Mutating a minibinder against bacterial thymidylate kinase

The target was a bacterial thymidylate kinase, with this sequence: MKRGIFITFEGIDGCGKSTQSERLANFLIERGVDVITTREPGGTPVAEQIRKILLDRNYAEISPRTELFLYLASRAQHTYEIIAPALESGKWVISDRFFDSSVAYQGFARGLGMKQVLEMSLMATGGLAPDLTFFLDISPEQASLRMKKQGKILDRLESEREEFMSKVREGYLLIARDNPERFIKIDGSNSPDVVWSDVKKFFLKKYPELVKNLQFAK

The starting binder: SAEEEDEAFLERFFEEMRELMEEFVRRLAEIYAAGEDEPEAVRELLREFSKATEALWEERIRHFA

Structure prediction before any mutation:
Amino acid sequence: MKRGIFITFEGIDGCGKSTQSERLANFLIERGVDVITTREPGGTPVAEQIRKILLDRNYAEISPRTELFLYLASRAQHTYEIIAPALESGKWVISDRFFDSSVAYQGFARGLGMKQVLEMSLMATGGLAPDLTFFLDISPEQASLRMKKQGKILDRLESEREEFMSKVREGYLLIARDNPERFIKIDGSNSPDVVWSDVKKFFLKKYPELVKNLQFAK
Amino acid sequence: SAEEEDEAFLERFFEEMRELMEEFVRRLAEIYAAGEDEPEAVRELLREFSKATEALWEERIRHFA
């Protein structure tokens, strides 16, 4: 039985990951691919509990290194319980975030070291890595504009978040530079339909066998 | 050789870190399954996890100093 393909979506908040991951999942389903979708942190009952801890202001005193280890524990459980078994059974997996998030957020933006975080991430996953990652690149300013259209008022704390997200984006850009065959930068500032067209084009370039099914999926 | 000793150390370090993470996940699941006083029990678990992982990280620092 052939192992499934593991695809991930990455980017700062507001970049459109959930929209594009859903479109790719539907595209694959229409072509007879057995696919599951998931997200990080989370994906299992205990991993969702770790997500709650990470998002809870009552635990704001958590050190940056402890924060990293919580993400890694969540990822280890998610990989063991969901992702690896699905791939081994021949299912494809599309995840909204994976270890590249930790490399960008904790490794680069928090200053914990990109190489060290990658090494620990691979330990947590038993060496499992994405086969293909779509990085939906937008600027923090564009993400903020999308939030303003939702009626959110920016204040001083939001400006500090923009500065942090600028560091996260820089981290993602470094990953793309160092991993051009796996980690594909897509201009996320375009409309969802244009972004999807770009994602689909790169996907079909890597998996051309799925083009044959397009002649039947009108 | 020094390179072989470094590799052996890192393998043990990563295995021990993995074990700490697995224990944390197991104990967290037990706390929520029990349904009692979750915030206090979770804080205690976090303190234990942080202490154990920091101690292991300090061993790594000493090894490569």

All structures and binding effects described here were predicted by computation, and none was measured.

Trial 1 changed binder Phe49 to Trp, and predicted affinity was lower than for the starting design. Both rings lay against target Phe69 and Leu70. Nearby, the hydrogen bond to target Thr66 passed from binder Ser50 to Thr53, suggesting that the larger ring shifted the binder's second helix without finding new partners of its own.

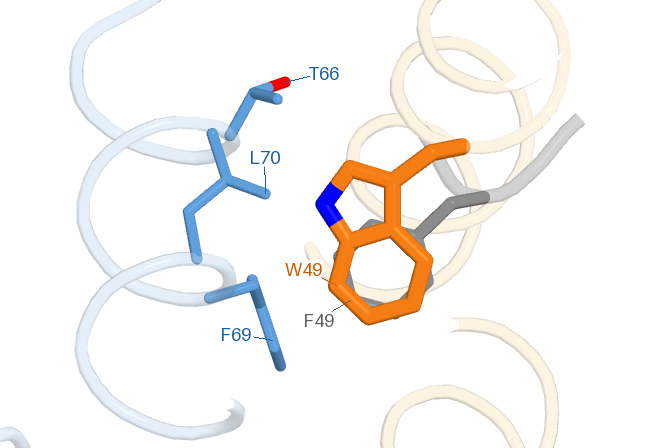
Phe49 to Trp beside target Thr66, Phe69 and Leu70, with the old side chain gray, the new one orange and target residues blue. Here and below, any dashes link polar atoms that lie close in one sampled model; the discussion ignores those that don't recur across predictions.

Trial 2 changed Ser50 to Ala in the second helix. The result was superior by the score and became the current lead. Serine had hydrogen-bonded to target Thr66, whereas alanine simply rested against it. Alanine favors helices and has no hydroxyl to bury, which may have outweighed the lost bond.

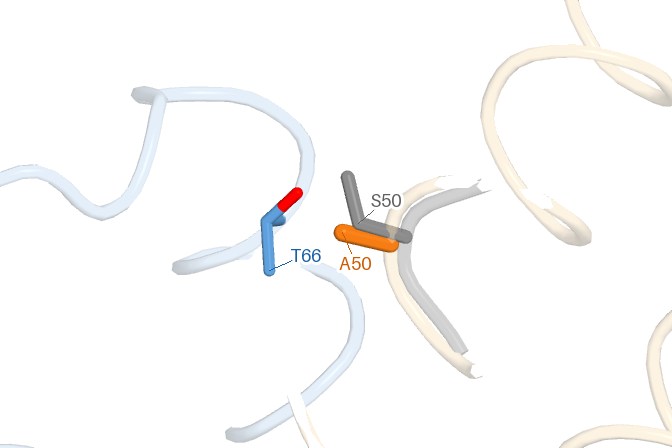
Ser50 to Ala beside target Thr66.

Trial 3 combined Phe13 to His with Ala50 to Leu, and was inferior by the score to the current lead. In the binder's first helix, His13 only grazed target Met120, which phenylalanine had covered. Leu50 kept target Thr66 and reached Ile62 as well. Either weaker hydrophobic packing at 13 or crowding at 50 could have been responsible.

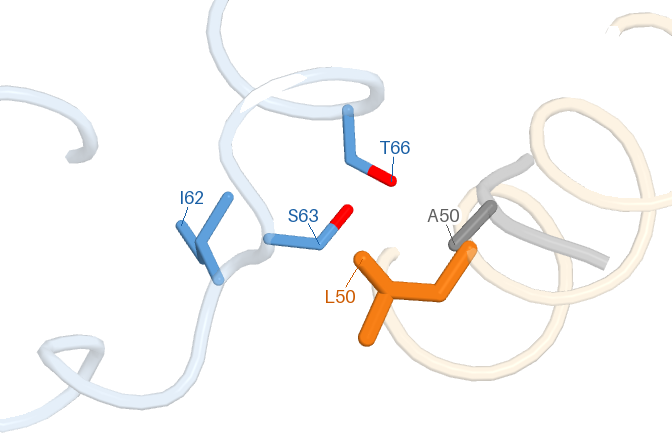
Ala50 to Leu beside target Ile62, Ser63 and Thr66.

Trial 4 paired Met21 to Leu with Trp57 to Met. Predicted affinity was higher, and both mutations entered the current lead. Leu21 retained methionine's hydrophobic partners, target Phe69, Leu72, Ala73 and Met123. Met57, in the second helix, kept target Arg65 and Phe69 but exchanged Gln116 for Met120. A flexible, nonpolar side chain may suit that spot better than a bulky ring, although the two mutations were not separated.

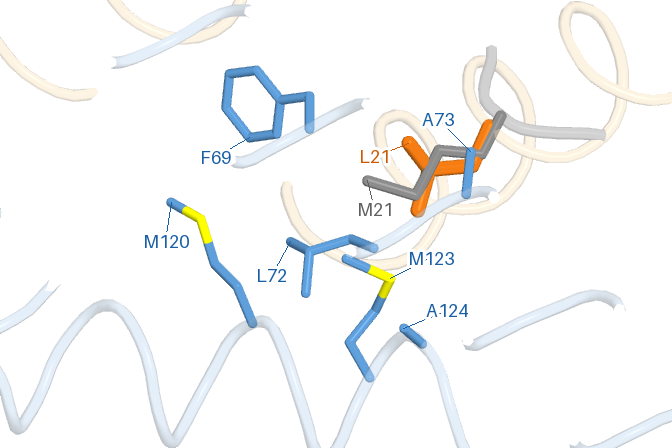
Met21 to Leu beside target Phe69, Leu72, Ala73, Met120, Met123 and Ala124.

Trial 5 made three mutations, Phe14 to Gln, Leu21 to Met and Val42 to Ala, and predicted affinity was much lower. Gln14 touched only target Met123, giving up Glu119 and Met120. Met21 lost target Phe69 and Met123, and Ala42 had no stable contact where valine had reached target Ile53 and Tyr59. Hydrophobic packing thinned at three places at once.

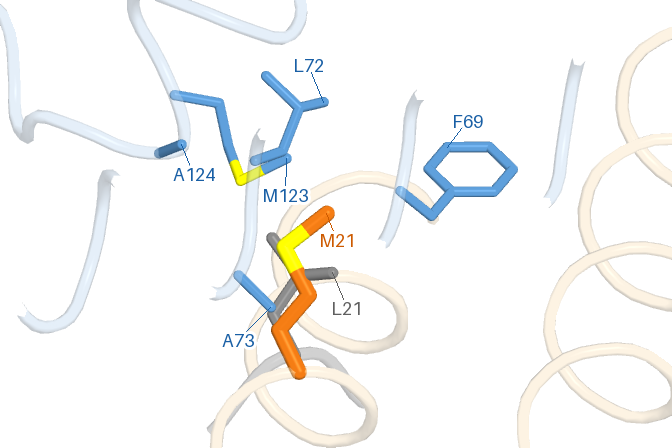
Leu21 to Met beside target Phe69, Leu72, Ala73, Met123 and Ala124.

In trial 6, Leu21 to Met, Tyr32 to Glu and Val42 to Leu left the score essentially unchanged, and the current lead stayed. Met21 again lost target Phe69 and Met123, but Glu32 still met target Gln49, and Leu42 kept target Ile53 and Tyr59. Since Met21 was tolerated here, the previous drop more likely involved Gln14 or Ala42.

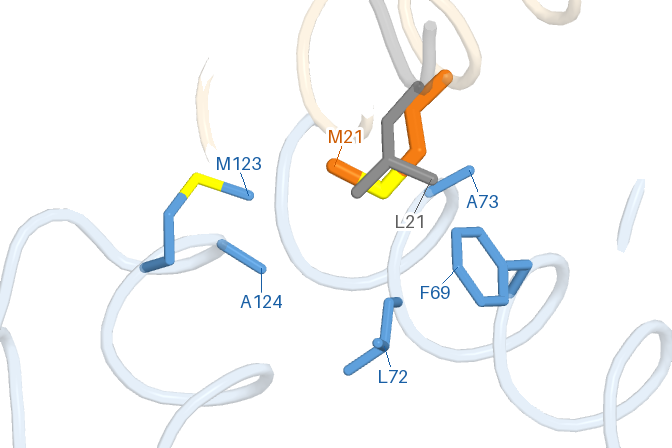
Leu21 to Met beside target Phe69, Leu72, Ala73, Met123 and Ala124.

Trial 7 changed Phe14 to Tyr alone. Predicted affinity was about the same, and the mutation was not kept. The ring still lay on target Glu119, Met120 and Met123, and its hydroxyl added a hydrogen bond to Glu119. That bond may only have repaid the cost of taking both groups away from water.

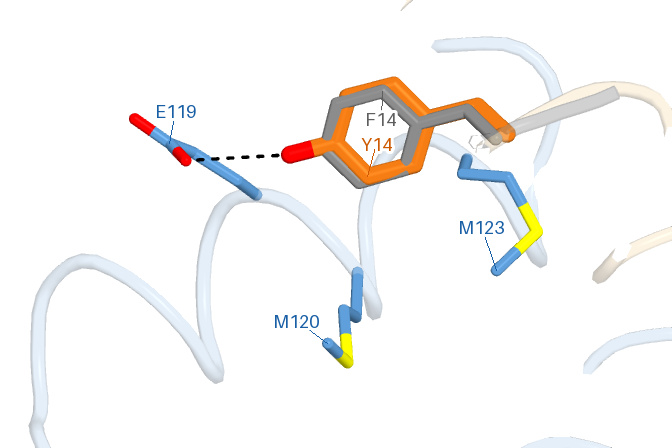
Phe14 to Tyr beside target Glu119, Met120 and Met123.

Trial 8 changed Arg43 to Lys, which scored level with the current lead and was set aside. Arginine had hydrogen-bonded to the backbone of target Asn58 and formed a salt bridge with target Glu61. Lysine kept only the packing against target Tyr59, so those polar links to the loop apparently contributed little.

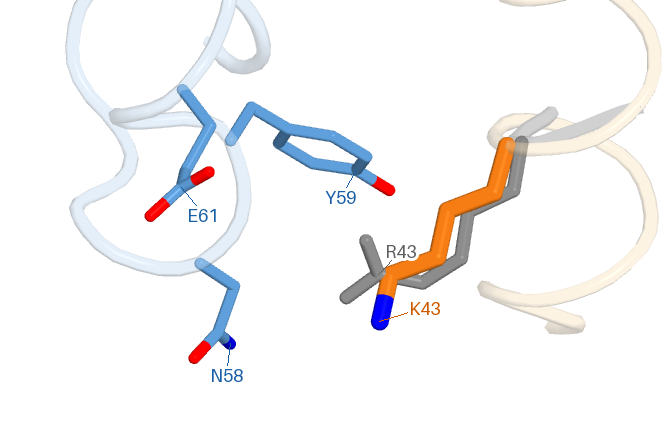
Arg43 to Lys beside target Asn58, Tyr59 and Glu61.

Trial 9 brought together Phe14 to Tyr, Tyr32 to Val and Ile61 to Glu. This design was superior by the score and became the current lead with all three. Tyr14 again bonded to target Glu119, and Val32 kept the contact with target Gln49. Binder Glu61, near the end of the second helix, formed a salt bridge with target Arg65, where isoleucine had made no lasting contact. Because Tyr14 alone had been neutral, the gain probably needed at least one of the other mutations.

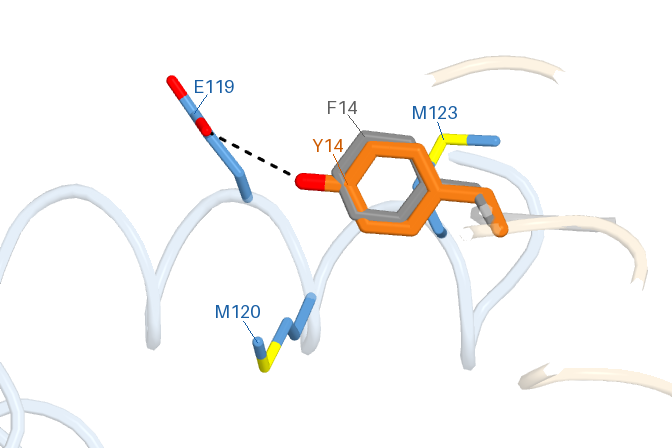
Phe14 to Tyr beside target Glu119, Met120 and Met123.

Trial 10 introduced Phe13 to Leu, Leu28 to Gln and Leu46 to Ile, and was far inferior by the score. Leu13 no longer held target Met120. Gln28 kept target Gln49 but lost Val46 and Ile50, while binder Ile46 traded target Leu70 for Ile53. A polar amide facing a hydrophobic patch was a plausible cause, though any of the three could have contributed.

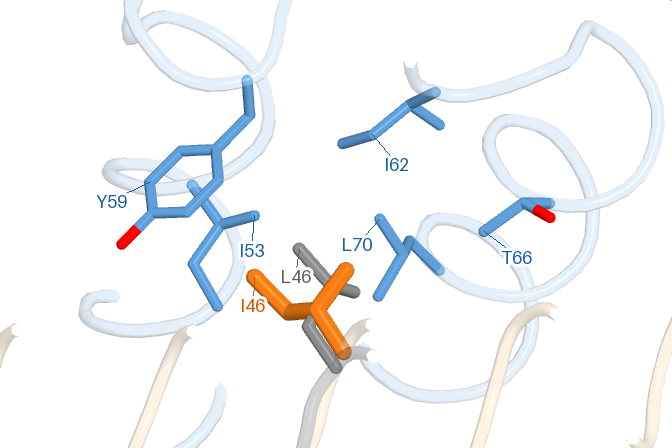
Leu46 to Ile beside target Ile53, Tyr59, Ile62, Thr66 and Leu70.

Trial 11 changed Arg43 to Glu, with no appreciable change in predicted affinity, so arginine stayed. In the current lead, Arg43 only leaned on target Tyr59, and glutamate did likewise. With lysine also tolerated, charge seemed to matter little here.

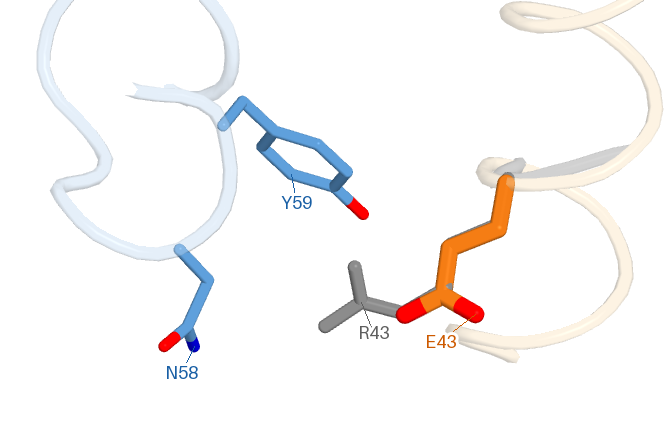
Arg43 to Glu beside target Asn58 and Tyr59.

Trial 12 combined Phe13 to Pro, Ala29 to Val and Phe49 to Tyr. Predicted affinity was far lower. The binder could not be placed reliably on the target, so no new contacts could explain the result. Previously, Phe13 had touched target Met120, Ala29 had brushed target Val46, and Phe49 had met target Phe69 and Leu70. Proline may have disrupted the first helix, or tyrosine may have forced a hydroxyl into a nonpolar site.

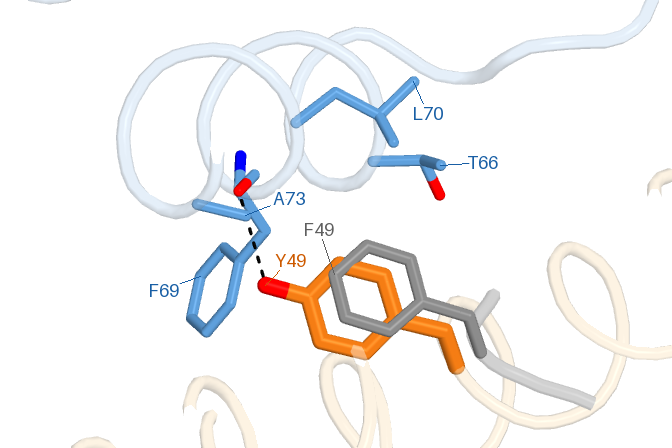
Phe49 to Tyr beside target Thr66, Phe69, Leu70 and Ala73.

With Met17 to Phe, Met57 to Gln and Glu61 to Asp, trial 13 was greatly inferior by the score. Phe17 kept target Phe69 and Met120 and added Leu72. Gln57 gained a hydrogen bond to target Gln116 but lost Phe69 and Met120, and the shorter Asp61 lost the salt bridge to target Arg65. The new contacts apparently did not make up for those losses, though the larger ring at 17 may also have fitted poorly.

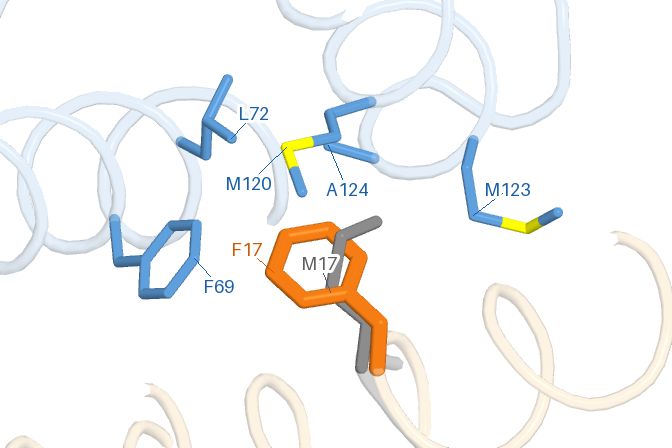
Met17 to Phe beside target Phe69, Leu72, Met120, Met123 and Ala124.

Trial 14 paired Leu28 to His with Glu54 to Trp, and predicted affinity was again much lower. His28 touched target Gln49 and Ile53 but, like Gln28, lost Val46 and Ile50. Trp54 still lay against target Arg65, without glutamate's salt bridge to it or hydrogen bond to target Ser63. Both mutations removed a good chemical match, and their shares of the loss remained unknown.

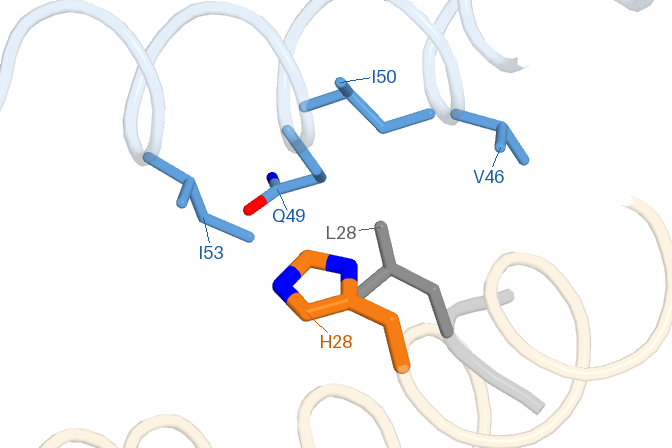
Leu28 to His beside target Val46, Gln49, Ile50 and Ile53.

In trial 15, Val32 to Leu with Glu61 to Ala scored on a par with the current lead, which was retained. Leu32 reached target Val46 as well as Gln49. Ala61 hardly contacted target Arg65, but binder Glu58 took up a salt bridge with it, perhaps compensating for the missing acid.

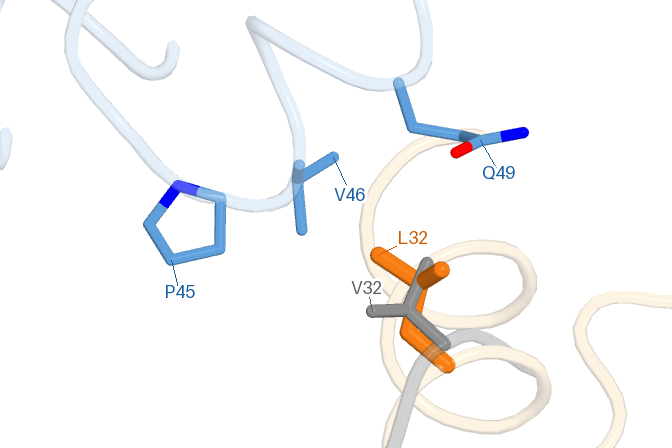
Val32 to Leu beside target Pro45, Val46 and Gln49.

The best design overall came from trial 9 and was far superior by the score to the start, with a confidently predicted interface. It carried Phe14 to Tyr, Met21 to Leu, Tyr32 to Val, Ser50 to Ala, Trp57 to Met and Ile61 to Glu.

Its sequence: SAEEEDEAFLERFYEEMRELLEEFVRRLAEIVAAGEDEPEAVRELLREFAKATEALMEERERHFA

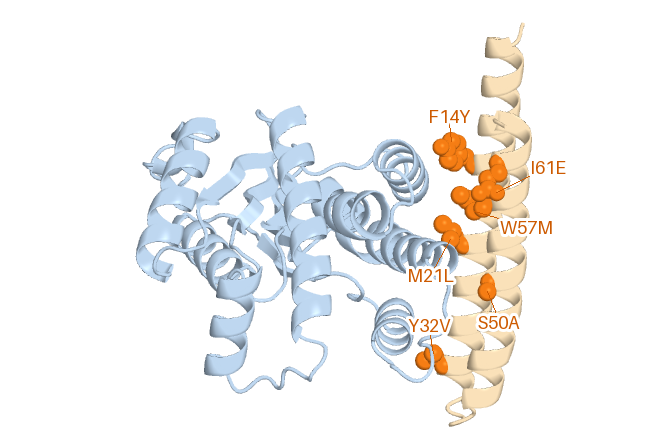
The whole final complex, with the target pale blue, the binder pale orange and side chains that differ from the start shown as orange spheres.

For this target, the predictions favor two helices presenting a continuous hydrophobic face. Binder Met17, Leu21, Phe49 and Met57 surrounded target Phe69, while the aromatic rings at binder positions 13 and 14 covered target Met120. Further along, binder Phe24, Val25, Leu28, Val42 and Leu46 covered target Val46, Ile50, Ile53 and Leu70. Alanine was favored over serine at binder position 50, facing target Thr66. At the edge, the predictions favor acidic side chains near target Arg65, supplied by binder Glu54 and Glu61, or possibly Glu58. Binder positions 32 and 43 accepted varied side chains.

The predictions argue most directly against enlarging binder Phe49 to tryptophan. They also disfavor replacing Phe13, putting polar residues at binder positions 14, 28 or 57, shrinking Val42 and removing the acid at 54, although each of those changes was tried only alongside others.